Fitting a nanobody to a helical site on Trafficking protein particle complex subunit 2-like protein

A binder at this site had to cover exposed leucines and a tyrosine while accommodating the acidic, basic and hydroxyl groups scattered among them. The site, a helix with a neighboring strand and loop, belonged to Trafficking protein particle complex subunit 2-like protein from Cucujiformia. Nothing here was measured: every structure and outcome was a computed prediction.

Target sequence: MAVCAAIIGKDNSSKFFVTLNPDEELHFQYKVLSSLDIIEDKLATGTKGGADTKELYLGMLLSLETYKIYGYVTNTKIKFVIVVDSTNVVLRDNEIRSMFRKIHSEFADIVSNPFYIPGEPIISKNFTTSMKNIMTGTV

Starting nanobody: EVQLQASGGGLVQAGGSLRLSCAASRSISKFFGVGWYRQAPGKQRELVASIFFAGTPIYPDSVKGRFAISRDNAENTVYLQMNSLKPEDTAVYYCNTIAGRPKDFWGQGTQVTVSS

Numbering ran sequentially along each chain, not by an antibody scheme. In the starting model, all three binding loops (CDRs) and part of the framework surrounded target Y30. Each trial was built on, and compared with, the best design so far, called the parent.

1. Summary for F53->L + D104->N: a large predicted setback. In the parent, the backbone of binder F53 in CDR2 hydrogen-bonded to target D37, while binder D104 in CDR3 lay near the like charge of target E65. The variant could not be placed reliably. These contacts did not explain why, since leucine retained the backbone groups and asparagine removed an apparent repulsion.

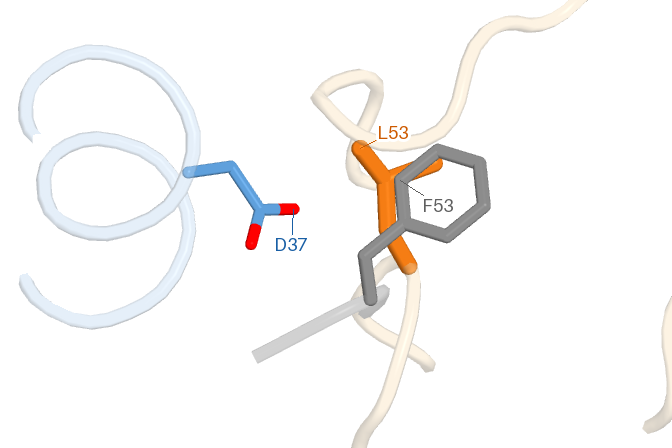
F53->L laid onto the parent's pose, with the old side chain gray, the new one orange and target D37 blue. In every panel, a dashed line is a polar contact in that particular model; only those that persist from model to model count as bonds in the text.

2. In the G33->S + G35->D variant, the predicted interaction with the target was greatly weakened. Both CDR1 glycines had made backbone hydrogen bonds to target Y30, and no dependable complex emerged without them. Added side chains may have crowded the tyrosine, though neither substitution was tested alone.

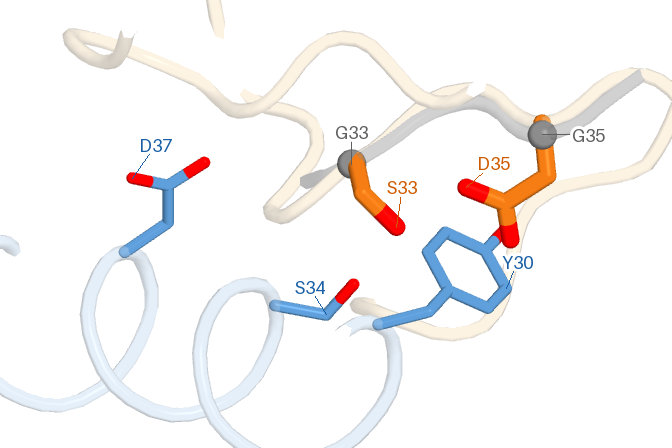
G33->S + G35->D laid onto the parent's pose, with target Y30, S34 and D37.

3. The D104->S change seemed to hurt predicted binding badly. Serine removed the negative charge near target E65, yet the binder's position became uncertain. That contact could not account for the loss, which suggested that the aspartate had some other value.

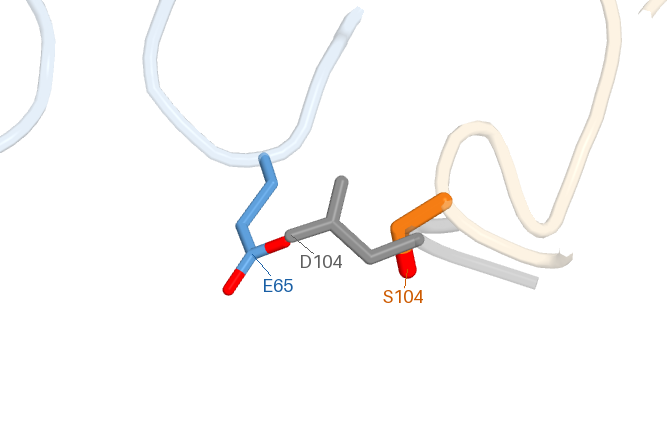
D104->S laid onto the parent's pose, near target E65.

4. Relative to the parent, G35->T + F52->Y was predicted to strongly disfavor complex formation. Binder F52 in CDR2 had rested against target Y30, L33 and S34, while the binder's G35 backbone bonded to that same tyrosine. No trustworthy arrangement remained. Either the branched threonine or the ring's extra hydroxyl might have been hard to accommodate.

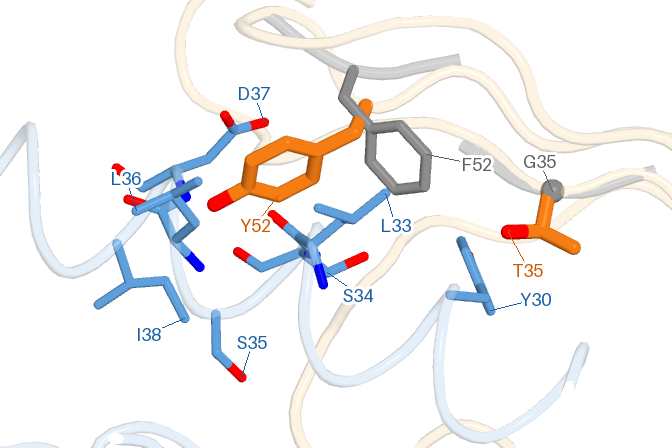
G35->T + F52->Y laid onto the parent's pose, with target residues including Y30, L33 and S34.

5. Summary for G35->P: a severe setback in the prediction, with no convincing placement on the target. Proline lacks an amide hydrogen and restricts the backbone, so it plausibly disturbed the geometry that had let the glycine hydrogen-bond to target Y30.

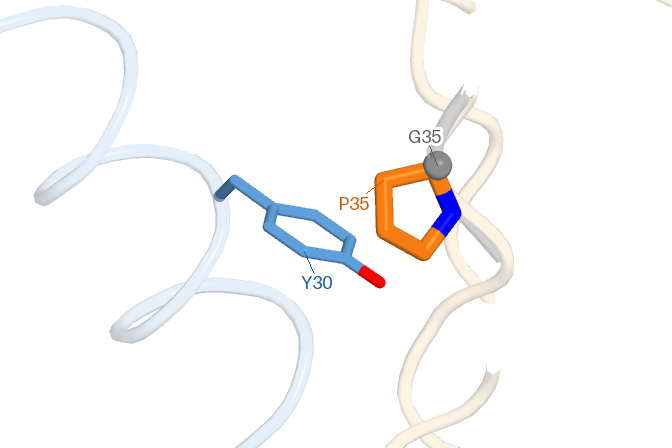
G35->P laid onto the parent's pose, beside target Y30.

6. In the G33->L + I98->Q variant, the modelled interaction was much weaker. Binder I98 in CDR3 had bridged target Y30, K31 and S34 on the helix and target L62 and L64 beside it. Glutamine made this bridge polar, while leucine added bulk where binder G33 had met target Y30. Either could have contributed, but the model was too uncertain to show new contacts.

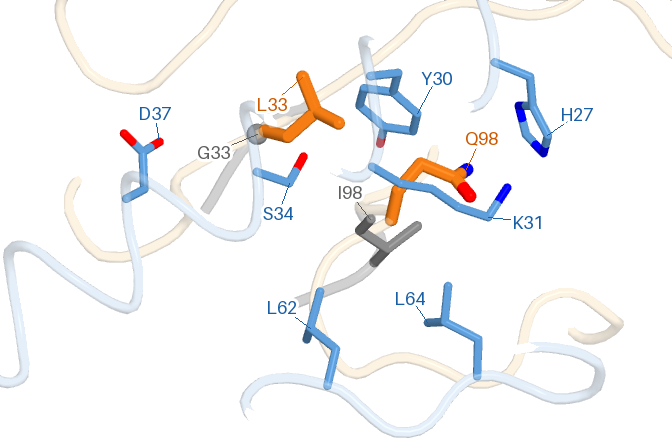
G33->L + I98->Q laid onto the parent's pose, with target residues including Y30, S34, L62 and L64.

7. The I98->L change seemed to do great harm to computed binding. The isoleucine's packing between target Y30 and L62 gave way to a poorly defined complex. Because leucine has the same size and similar hydrophobicity but branches farther from the backbone, shape probably mattered here.

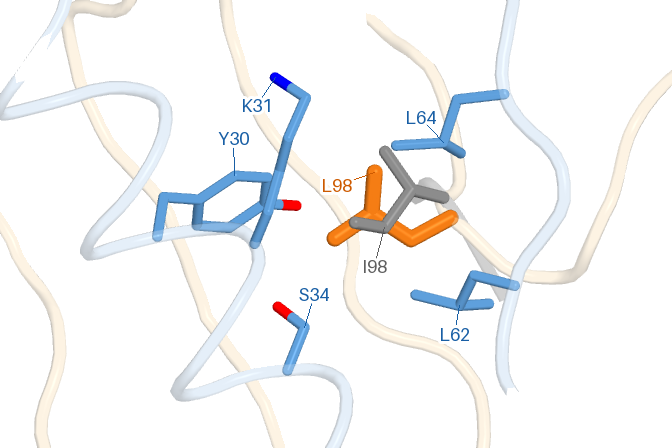
I98->L with target Y30, K31, S34, L62 and L64.

8. Relative to the parent, D104->L appeared to disfavor the modelled complex sharply. A hydrophobic side chain replaced the acid near target E65, and the nanobody found no clear seat. As with serine, removing the apparent repulsion brought no net benefit.

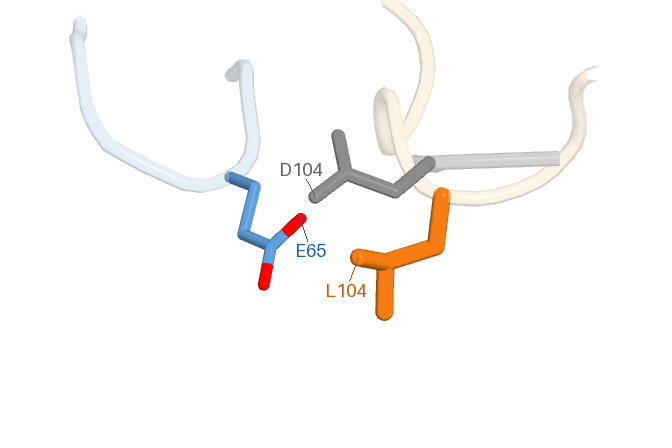
D104->L laid onto the parent's pose, near target E65.

9. Summary for D104->F: a major predicted setback. An aromatic ring in place of the acid near target E65 also left the binding mode unresolved. Small polar, aliphatic and aromatic replacements had all fared poorly, hinting that the carboxylate itself was useful.

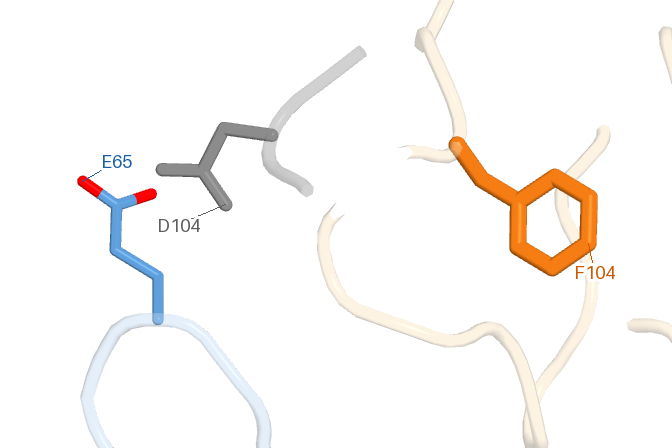
D104->F laid onto the parent's pose, near target E65.

10. In the I98->R variant, the interaction was predicted to be far weaker, and no credible interface formed. Arginine put a long, charged chain where isoleucine had touched target leucines and the positively charged target K31. Like the earlier replacements, it probably could not reproduce that compact fit.

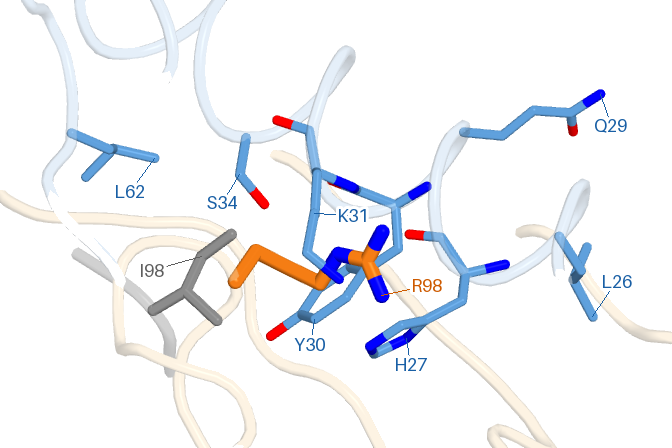
I98->R laid onto the parent's pose, with target residues including Y30, K31 and L62.

11. The G33->K + I58->P change seemed to hurt predicted binding severely. Binder G33 had bonded to target Y30, and binder I58 in CDR2 had leaned on target Q29, but the variant's contacts could not be assigned. Lysine's bulk or proline's rigidity might have been responsible. The starting design remained the parent.

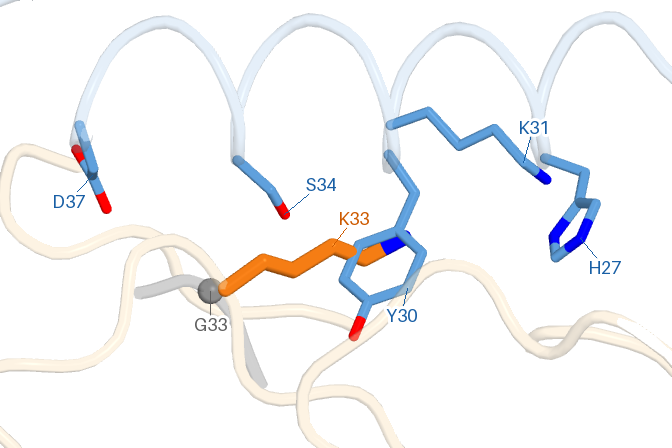
G33->K laid onto the parent's pose, with target residues including Y30, S34 and D37.

12. Relative to the parent, V34->M + P102->G was predicted to favor complex formation. Binder residue 34 in CDR1 only grazed target Y30, before and after. In CDR3, P102 had packed against target L64, whereas G102 formed a backbone-to-backbone hydrogen bond with target S63. Glycine's flexibility may have let the loop meet the strand, although the paired substitutions could not be credited separately. Binder A54 lost its backbone bond to target D37, and binder I98 its contact with target K31. Both substitutions were carried forward in the new parent.

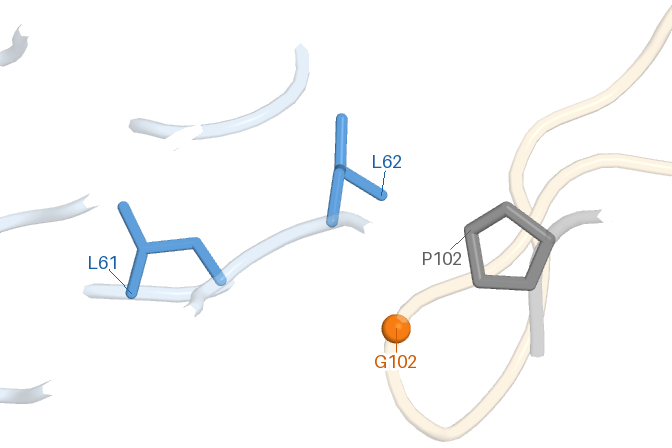
P102->G with target L61 and L62, the old binder laid onto the new pose.

13. Summary for F32->W + G33->S: a predicted setback. In CDR1, F32 had covered target D37, I38 and D41, but W32 merely brushed target D37. Binder S33 hydrogen-bonded to target S34 and D37, where the parent's glycine made little contact. Binder F31 and F53 also gained contacts, while binder N96 lost its backbone bond to target Y30 and its bond to target K31. The losses apparently outweighed the gains, and the parent was kept.

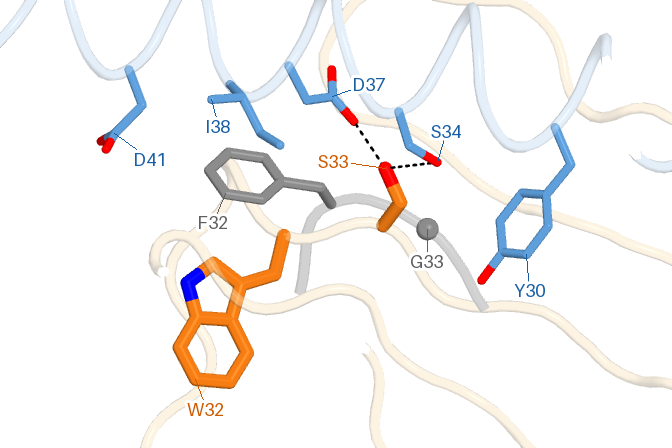
F32->W + G33->S with target Y30, S34, D37, I38 and D41.

14. In the N96->F variant, the computed interaction was drastically weakened. Binder N96 in CDR3 had hydrogen-bonded to target Y30 and K31. Phenylalanine's larger side chain offered no donor or acceptor, which may explain why no reliable complex was found.

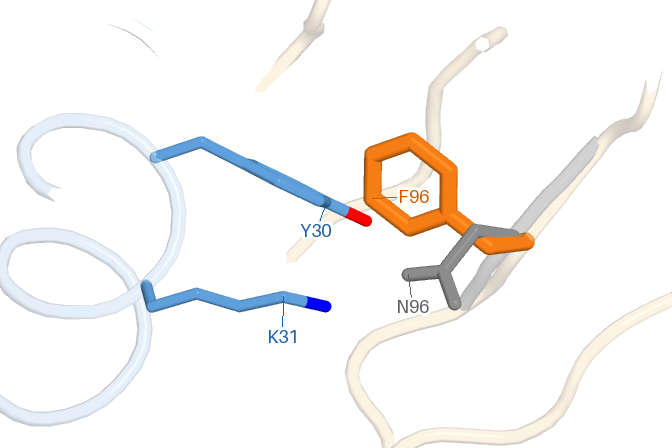
N96->F laid onto the parent's pose, with target Y30 and K31.

15. The I58->L + D104->E change seemed to hurt modelled binding. Binder L58 packed against target Q29, which this parent's I58 only skimmed. Binder D104 by now formed a salt bridge with target K31 and touched target L64, and E104 preserved both. The contacts did not explain the decline, and neither substitution was kept.

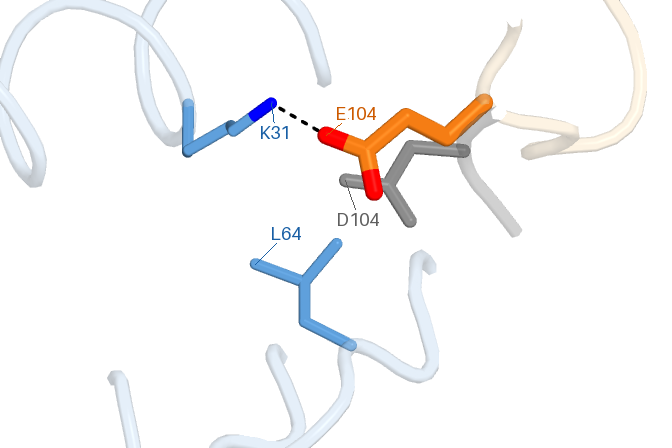
D104->E with target K31 and L64.

16. Relative to the parent, F52->N was predicted to favor complex formation. The phenylalanine had lain against target Y30, L33 and S34. Asparagine retained the contact with target L33, and both touched and hydrogen-bonded to target D37. Binder F53 gained packing and a backbone bond to that aspartate, and binder K30 regained a salt bridge with target D41. A small amide probably suited this acidic stretch better than an aromatic ring. The substitution was kept.

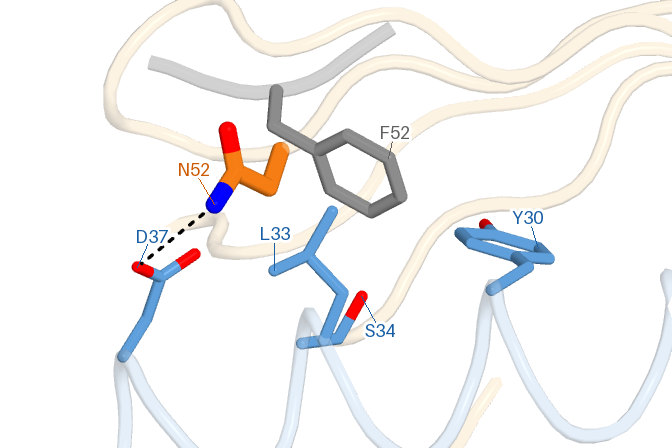
F52->N with target Y30, L33, S34 and D37.

The best design overall carried V34->M + F52->N + P102->G. It was predicted to be far better than the starting nanobody, with moderate confidence in its interface.

Final nanobody: EVQLQASGGGLVQAGGSLRLSCAASRSISKFFGMGWYRQAPGKQRELVASINFAGTPIYPDSVKGRFAISRDNAENTVYLQMNSLKPEDTAVYYCNTIAGRGKDFWGQGTQVTVSS

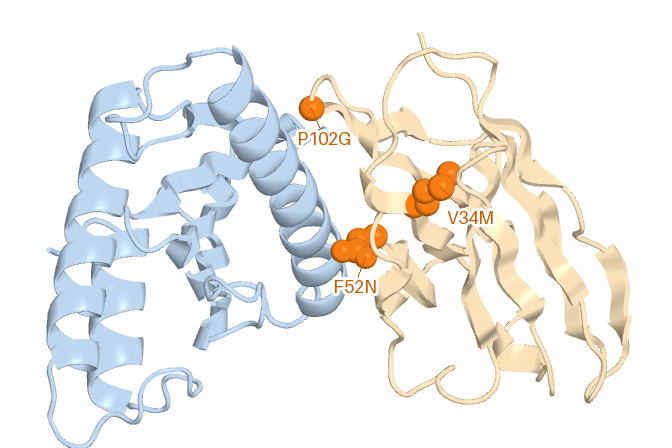
The whole final complex, with the target pale blue, the binder pale orange and side chains that differ from the start as orange spheres.

The predictions favored a binder that enclosed target Y30, using hydrogen bonds from its own G35 backbone and polar N96, a branched isoleucine at position 98, and packing from framework Y37 and L47. Along the acidic stretch of the helix, they favored a small amide at binder position 52 facing target D37, supported by binder F32 and the F53 backbone, with binder K30 opposite target D41. Toward the strand, the preferred design paired binder D104 with target K31, and binder G102, introduced together with M34, with the backbone of target S63.

The predictions argued against reshaping binder I98, putting a ring at position 96 or removing the acid at 104, even though it first looked repulsive. Every variant that replaced binder G33 or G35 also fared worse, although only G35->P was tested alone.